The target was a polymer-forming cytoskeletal protein from Paenibacillaceae, or possibly one domain of it.

Target sequence: MRRKNKQPAGTRYTLIGLGTSAQGKLECEANLRIEGHFQGEIECAGQVVIGETGEAKSSIRGAEIIVAGHVIGDIVSEGKLTITGSGQVDGNVNVTKLVIVEGGLLNGSSHMEREAAVQAFSKNKDKDMEKGSDKQADKSPVKKQTPRPEAG

Starting minibinder: GSYSAVKDADGEIIDVKFEKTEDNTSIQFRFENGEIIIIFTKKLKEIKFDKKKKSIKLLRDGKIKHQLNFKNISKENFEKAVELLEEFKKELR

Backbone model:
């Protein structure tokens, strides 16, 4: 085990190219792109991209996940999942931010893990909605993420 | 055709925001538990609401392009989200 650990995730990637089939557990510290077929488990610290030709029969955990191909399995991320117009996910997703582009399909449920509840006041029931729907009090709750090692 | 479906989103919707450009429309739902759901679609022509099933359908040319189902929010909260989207719907005529 080499000493270095905090490598910048944005510059390294692993590619499973078109025409490749692989199975097992794929652990990746950086980014992962799948254009071929993978079956098993994927745990990636960075971005996971299932390309348009890619198929993953796999659970997937990543910091950010983009599906332009086909995923059969569950997806978990503390960040964002994007299902592009060519993408399809058959399974359940548990992510903080879910983006679905026209044409994309989520055949399953979106479910967010329990977090400290944010008190919601429906104070804007009246007419605070005006042209352009542009009235956010920018204050979005910051989700605090901790990989939760189960006591066991 | 193709369509998107989301079911069982948790928590109440606390804000709905949409943006429209020449080519695209996006609708963002922010939930009290911190979850955010963003739907990107090309030129949106029509929005239909089903208050009984608490669902929203985004259509173009009579075809469903997105369908969102909000199983775990209150009926009152769903209807408020609908009110916010009705203003946008008027611009789609």
């Amino acid at each position: 085990m080499r000493r270095k650990n905090k490598q910048p995730a944005g510059t390294r990637y692993t590619l499973i190219g078109l025409g490749t089939s692989a199975q097992g557990k794929l652990e990746c510290e950086a980014n992962l792109r799948i254009e071929g077929h993978f079956q098993g488990e994927i745990e990636c610290a960075g971005q996971v991209v299932i390309g348009e030709t890619g198929e993953a029969k796999s659970s997937i955990r990543g910091a950010e996940i983009i599906v332009a191909g086909h995923v059969i399995g569950d997806i978990v991320s503390e960040g964002k999942l994007t299902i592009t117009g060519s993408g399809q996910v058959d399974g359940n997703v548990n992510v903080t931010k879910l983006v679905i582009v026209e044409g994309g399909l989520l055949n399953g449920s979106s479910h967010m893990e329990r977090e400290a509840a944010v008190q919601a006041f429906s104070k804007n029931k009246d007419k605070d909605m005006e042209k352009g729907s542009d009235k956010q009090a920018d204050k979005s709750p910051v989700k605090k993420q901790t990989p939760r090692p189960e006591a066991g | 055709g193709s369509y998107s479906a989301v079911k069982d989103a948790d928590g109440e919707i606390i804000d709905v925001k949409f943006e429209k450009t020449e080519d695209n429309t996006s609708i963002q739902f922010r939930f009290e538990n911190g979850e955010i759901i963003i739907i990107f679609t090309k030129k949106l022509k029509e929005i239909k609401f089903d208050k009984k099933k608490k669902s929203i359908k985004l259509l173009r040319d009579g075809k469903i392009k997105h369908q969102l189902n909000f199983k775990n929010i209150s009926k009152e909260n769903f209807e408020k989200a609908v009110e916010l989207l009705e203003e946008f719907k008027k611009e789609l005529r």

All structures and binding effects described here were predicted computationally, and none was measured.

The first mutant combined K17E and I37E, and it ranked lower than the starting design. In the binder, Lys17 had made no persistent contact with the target, while Ile37, on strand 5, had grazed the target's Leu98. The mutant could not be placed on the target with confidence. A carboxylate beside that leucine was a plausible liability, although the charge reversal at position 17 may also have mattered.

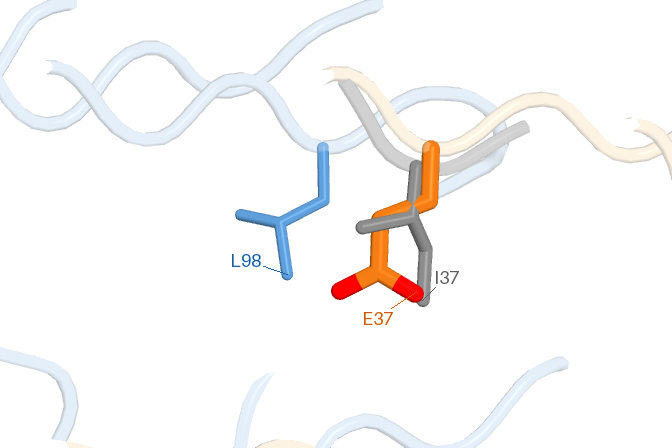
I37E overlaid on the parent's binding position beside target Leu98, with the old side chain in gray, the new one in orange and target residues in blue. Throughout, dashed lines are the polar contacts of just the one model drawn; the text follows the consensus of the predictions, so the two can differ.

With D10W and R60Y, the predicted effect was strongly negative. The binder's Asp10 had lain at the fringe of target His111 and Met112, and its Arg60 had formed a salt bridge with target Glu102. Tyrosine cannot supply that positive charge, and tryptophan may have been too bulky for position 10. No reliable complex emerged against which to check either idea.

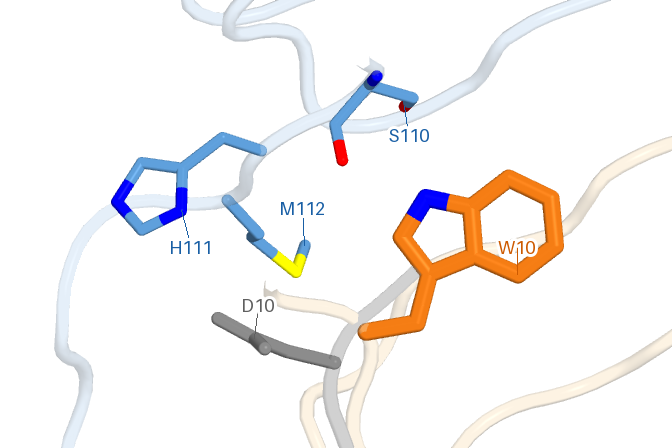
D10W overlaid on the parent's binding position, near target Ser110, His111 and Met112.

E35N with I37L gave a far better predicted binder. Both positions lay on strand 5, which paired with the target's backbone from Thr96 to Glu102. Glu35 had hydrogen-bonded to target Ser110 and rested against Met112. The shorter, neutral Asn35 instead bonded to the backbones of target Val95 and His111, while lying against Thr96 and Met112. Leu37 settled onto target Leu98, which isoleucine had only brushed.

The binder also shifted, so that its Ser4 reached the backbones of target Val101 and Gly103, and its Lys7 paired with target Leu106. Better polar and hydrophobic fits probably both helped, but their shares could not be separated. This mutant became the parent sequence.

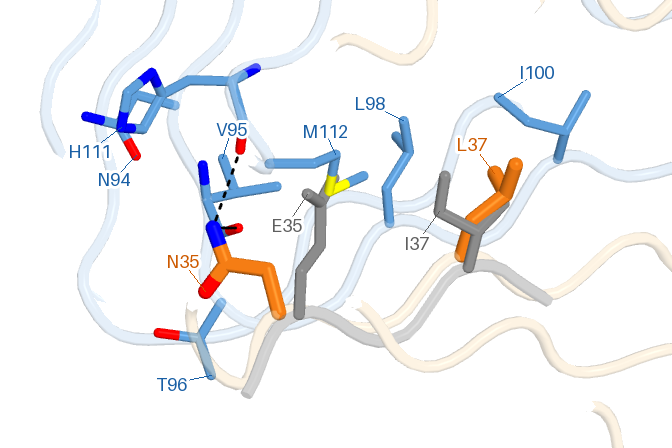
E35N and I37L among target Val95, Thr96, Leu98, His111 and Met112.

A5D together with E32Y was markedly inferior by the score. Ala5, on binder strand 1, had made main-chain hydrogen bonds with target Gly104 and Leu106, and aspartate kept only the Leu106 pairing. The binder's loop residue Glu32 had lain against target Glu113 and Arg114 and hydrogen-bonded to the latter, whereas tyrosine hardly reached Arg114. Binder Asp10 and Asn35 also lost bonds to the target's backbone, suggesting a loosening that spread beyond the replaced residues.

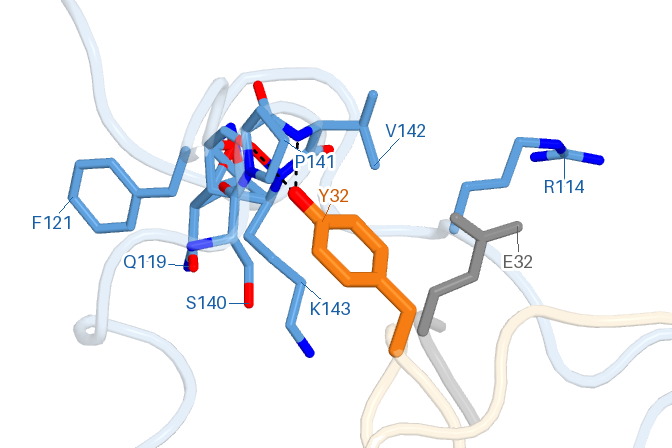
E32Y with the parent overlaid on the mutant complex, showing target Arg114, Gln119, Phe121 and Ser140 to Lys143.

The next mutant, E32D with K65N, ranked much lower than the parent sequence and had no dependable binding position. Aspartate kept the charge of binder Glu32 but shortened its reach toward target Arg114. Asparagine removed both length and charge from binder Lys65, which had rested against target Glu102. Either loss could have been responsible.

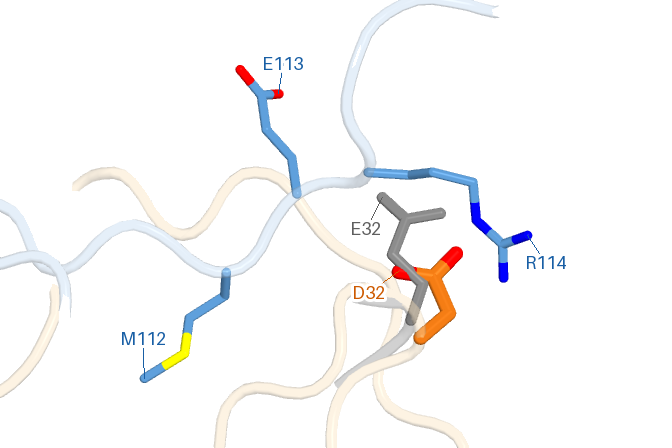
E32D overlaid on the parent's binding position, beside target Met112, Glu113 and Arg114.

For A9I, I39V, F40L and K65R together, the predicted effect was positive. On strand 5, Leu40 preserved the main-chain pairing of Phe40 with target Ile100 and Glu102, and extended its side-chain contact from Val101 to Val99 as well. Arg65 lay against target Glu102 as lysine had, but added a salt bridge. Ile9, like alanine, only skimmed target Ser110 and Met112, and Val39 had less contact with target Ile100 than isoleucine had. The broader hydrophobic contact and the new charge pair were the likeliest sources of the gain, and all four replacements were carried forward.

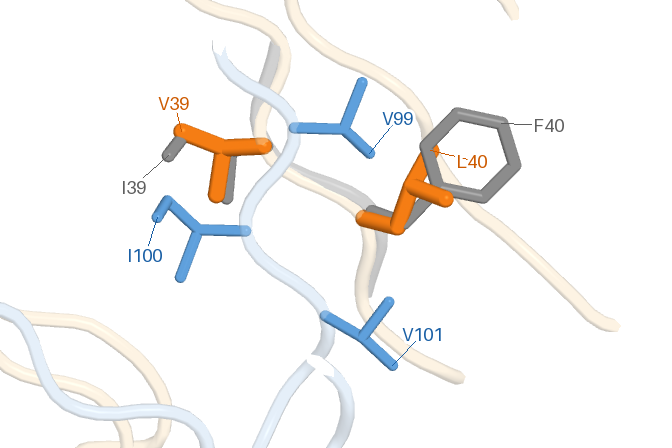
F40L and I39V against target Val99, Ile100 and Val101, with the parent overlaid on the mutant complex.

Combining A5Y with D15G produced a much poorer predicted binder. Tyr5 lost the pairing that alanine had with target Gly104 and Leu106, retaining only a glancing contact with the leucine. The binder moved, and its neighboring Ser4 and Val6 lost contacts too. Position 15 had no lasting target contact before or after, but glycine in strand 3 could have weakened the binder's own sheet. The disruption therefore could not simply be blamed on the tyrosine.

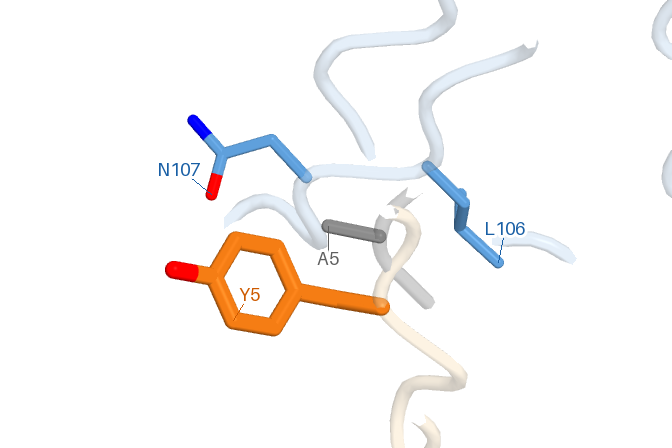
A5Y near target Leu106 and Asn107, with the parent overlaid on the mutant complex.

I9V with L37W ranked far below the parent sequence. The first replacement merely trimmed a binder side chain at the edge of target Ser110 and Met112. The second put a large indole where Leu37 had fitted against target Leu98. Crowding there seemed the more likely problem, though the complex was too uncertain to show it.

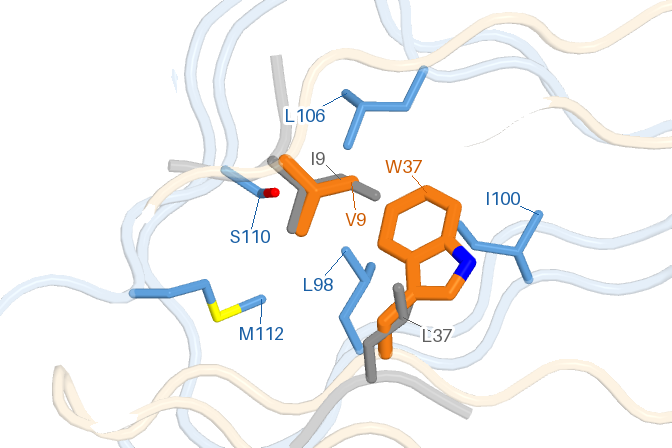
L37W and I9V overlaid on the parent's binding position, with target Leu98, Ile100, Leu106, Ser110 and Met112.

The mutant carrying S4D, K7V, L37I and L40K was also far inferior by the score. Binder Ser4 had hydrogen-bonded to the backbone of target Val101, Gly103 and Gly104, but aspartate made no stable contact. Val7 touched target Leu106 without the main-chain pairing of Lys7 or its bond to Asn107, and the intervening Ala5 lost its pairing too. On strand 5, Ile37 met target Met112 instead of Leu98. Lys40 kept its backbone bonds and touched target Val99, but gave up Val101 and brought a charge to a hydrophobic patch. Both edges of the interface had apparently suffered.

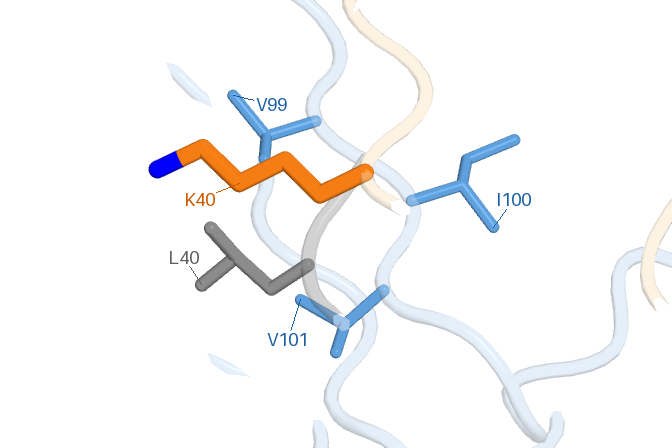
L40K beside target Val99, Ile100 and Val101.

A5Y paired with H66L ranked higher than the parent sequence. This time Tyr5 retained the main-chain bonds of alanine to target Gly104 and Leu106, so tyrosine was compatible with that pairing. On binder strand 8, Leu66 touched target Ile100 and Glu102 more lightly than histidine had. Binder Lys7 gained contact with target Gly108, but Ser4, Lys7 and Thr41 each gave up hydrogen bonding. The contacts did not explain the improvement. Both replacements entered the parent sequence.

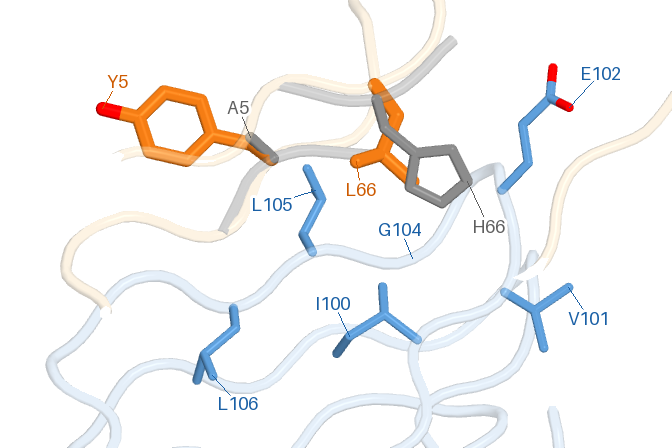
A5Y and H66L with target Ile100, Val101, Glu102, Gly104, Leu105 and Leu106.

The predicted effect of F31Y with R60E was strongly negative. Tyr31, on binder strand 4, rested on target Met112 as phenylalanine had, although nearby Asn33 lost its hold on Met112 and Glu113. At position 60, the salt bridge to target Glu102 gave way to two neighboring negative charges. Repulsion was the natural inference, consistent with the earlier mutant that lacked Arg60, but neither mutant changed that position alone.

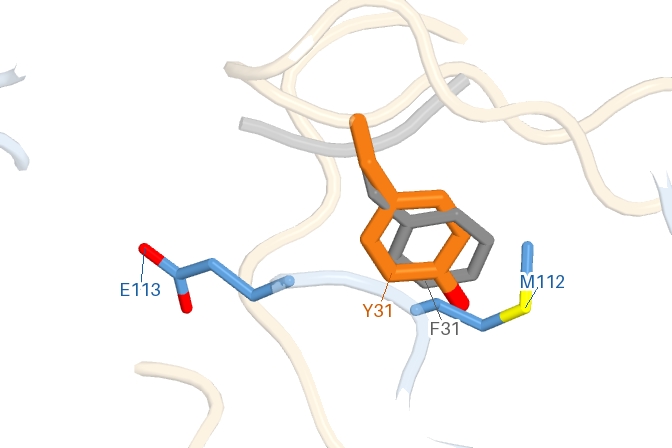
F31Y near target Met112 and Glu113, with the parent overlaid on the mutant complex.

N35F with K42Y left the ranking essentially unchanged. Phe35 exchanged the hydrogen bonds of asparagine for a broad contact with target Val95, Thr96, Leu98, Ser110, His111 and Met112. Tyr42, in a binder loop, kept the main-chain bond that lysine had made to target Glu102. Binder Asp8 and Asp10 lost some hydrogen bonding, so the added packing may only have offset the polar losses. The parent sequence was retained.

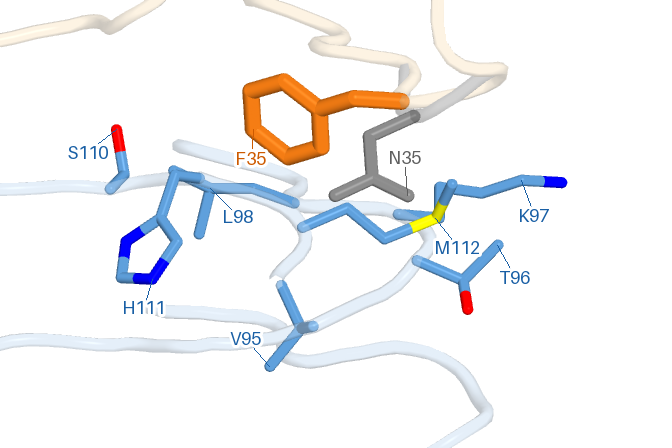
N35F surrounded by target Val95 to Leu98 and Ser110 to Met112.

A far poorer predicted binder resulted from K7R and D8I. Binder Lys7 had paired with target Leu106, and Asp8 with Gly108 and Ser110. In the mutant, Arg7 paired with Ser110 instead, and Ile8 scarcely touched that serine. Binder Tyr5 and Asp10 also lost main-chain bonds, which suggested that this stretch had slipped out of register with the target.

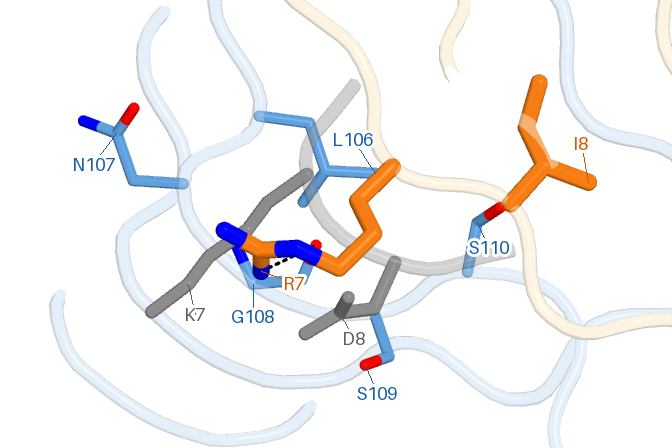
K7R and D8I alongside target Leu106 to Ser110.

F31I, N35S, I36V and I38V together ranked lower than the parent sequence. Each made a binder side chain smaller. Ile31 no longer reached target Met112, and Ser35 stayed against Thr96 and Met112 without the hydrogen bonds of asparagine or the bulk of phenylalanine. Val36 and Val38 preserved the strand pairing, but both lost contact with target Lys97. Backbone pairing evidently did not make up for the thinner side-chain packing.

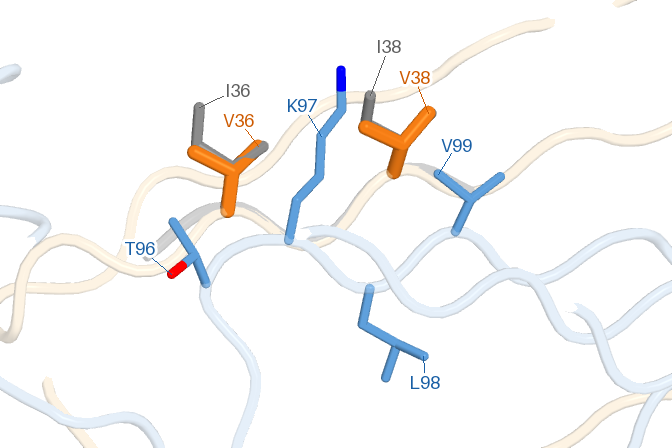
I38V and I36V opposite target Thr96 to Val99, with the parent overlaid on the mutant complex.

The mutant with N33D and L40D was much inferior by the score. Binder Asn33 had lain against target Met112 and Glu113 and bonded to the Glu113 backbone; aspartate left Met112 and bonded to the backbone of Arg114 instead. Asp40 kept the strand pairing and contact with target Val101, but lost Val99. Binder Asn35 also lost its bonds to target Val95 and His111. As with Lys40, a charge beside the target's valines was probably unfavorable.

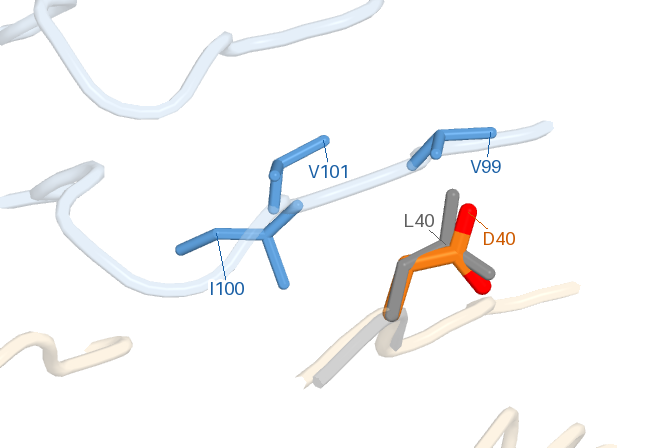
L40D beside target Val99, Ile100 and Val101.

The best design overall carried A5Y, A9I, E35N, I37L, I39V, F40L, K65R and H66L. It ranked far higher than the starting design, and its interface was predicted with confidence.

Final minibinder: GSYSYVKDIDGEIIDVKFEKTEDNTSIQFRFENGNILIVLTKKLKEIKFDKKKKSIKLLRDGKIRLQLNFKNISKENFEKAVELLEEFKKELR

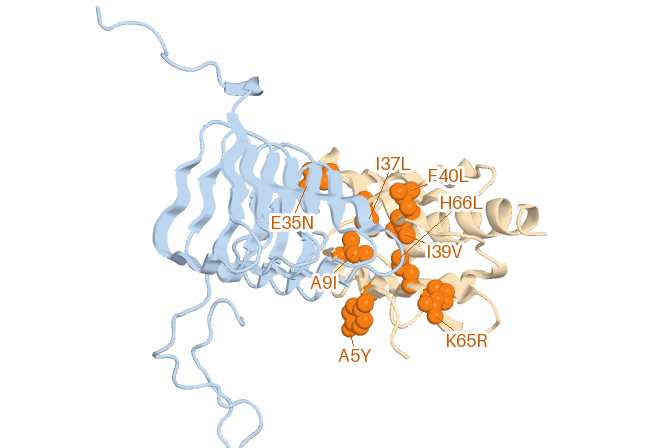
The whole final complex, with the target in pale blue, the binder in pale orange and side chains that differ from the start as orange spheres.

The predictions favored a binder that paired with two stretches of the target's backbone: binder positions 36 to 40 along target Thr96 to Glu102, and positions 5 to 10 along target Gly104 to Glu113. Ser4, Lys7 and Asp8 accompanied an intact second pairing, and position 5 could hold alanine or tyrosine. Among side chains, the predictions favored leucine at 37 against target Leu98, leucine at 40 against Val99 and Val101, and isoleucines at 36 and 38 long enough to reach Lys97. Target Met112 was best served by Phe31 and Asn33, with either a hydrogen-bonding asparagine or a space-filling phenylalanine at 35. Arginines at 60 and 65 complemented target Glu102, and glutamate at 32 suited Arg114.

The lower rankings argued against charges at 37 or 40, tryptophan at 37, loss of positive charge near target Glu102, trimming the side chains that reached target Lys97 and Met112, and anything that disturbed the strand register. Because every mutant combined replacements, these preferences remained inferences about individual positions.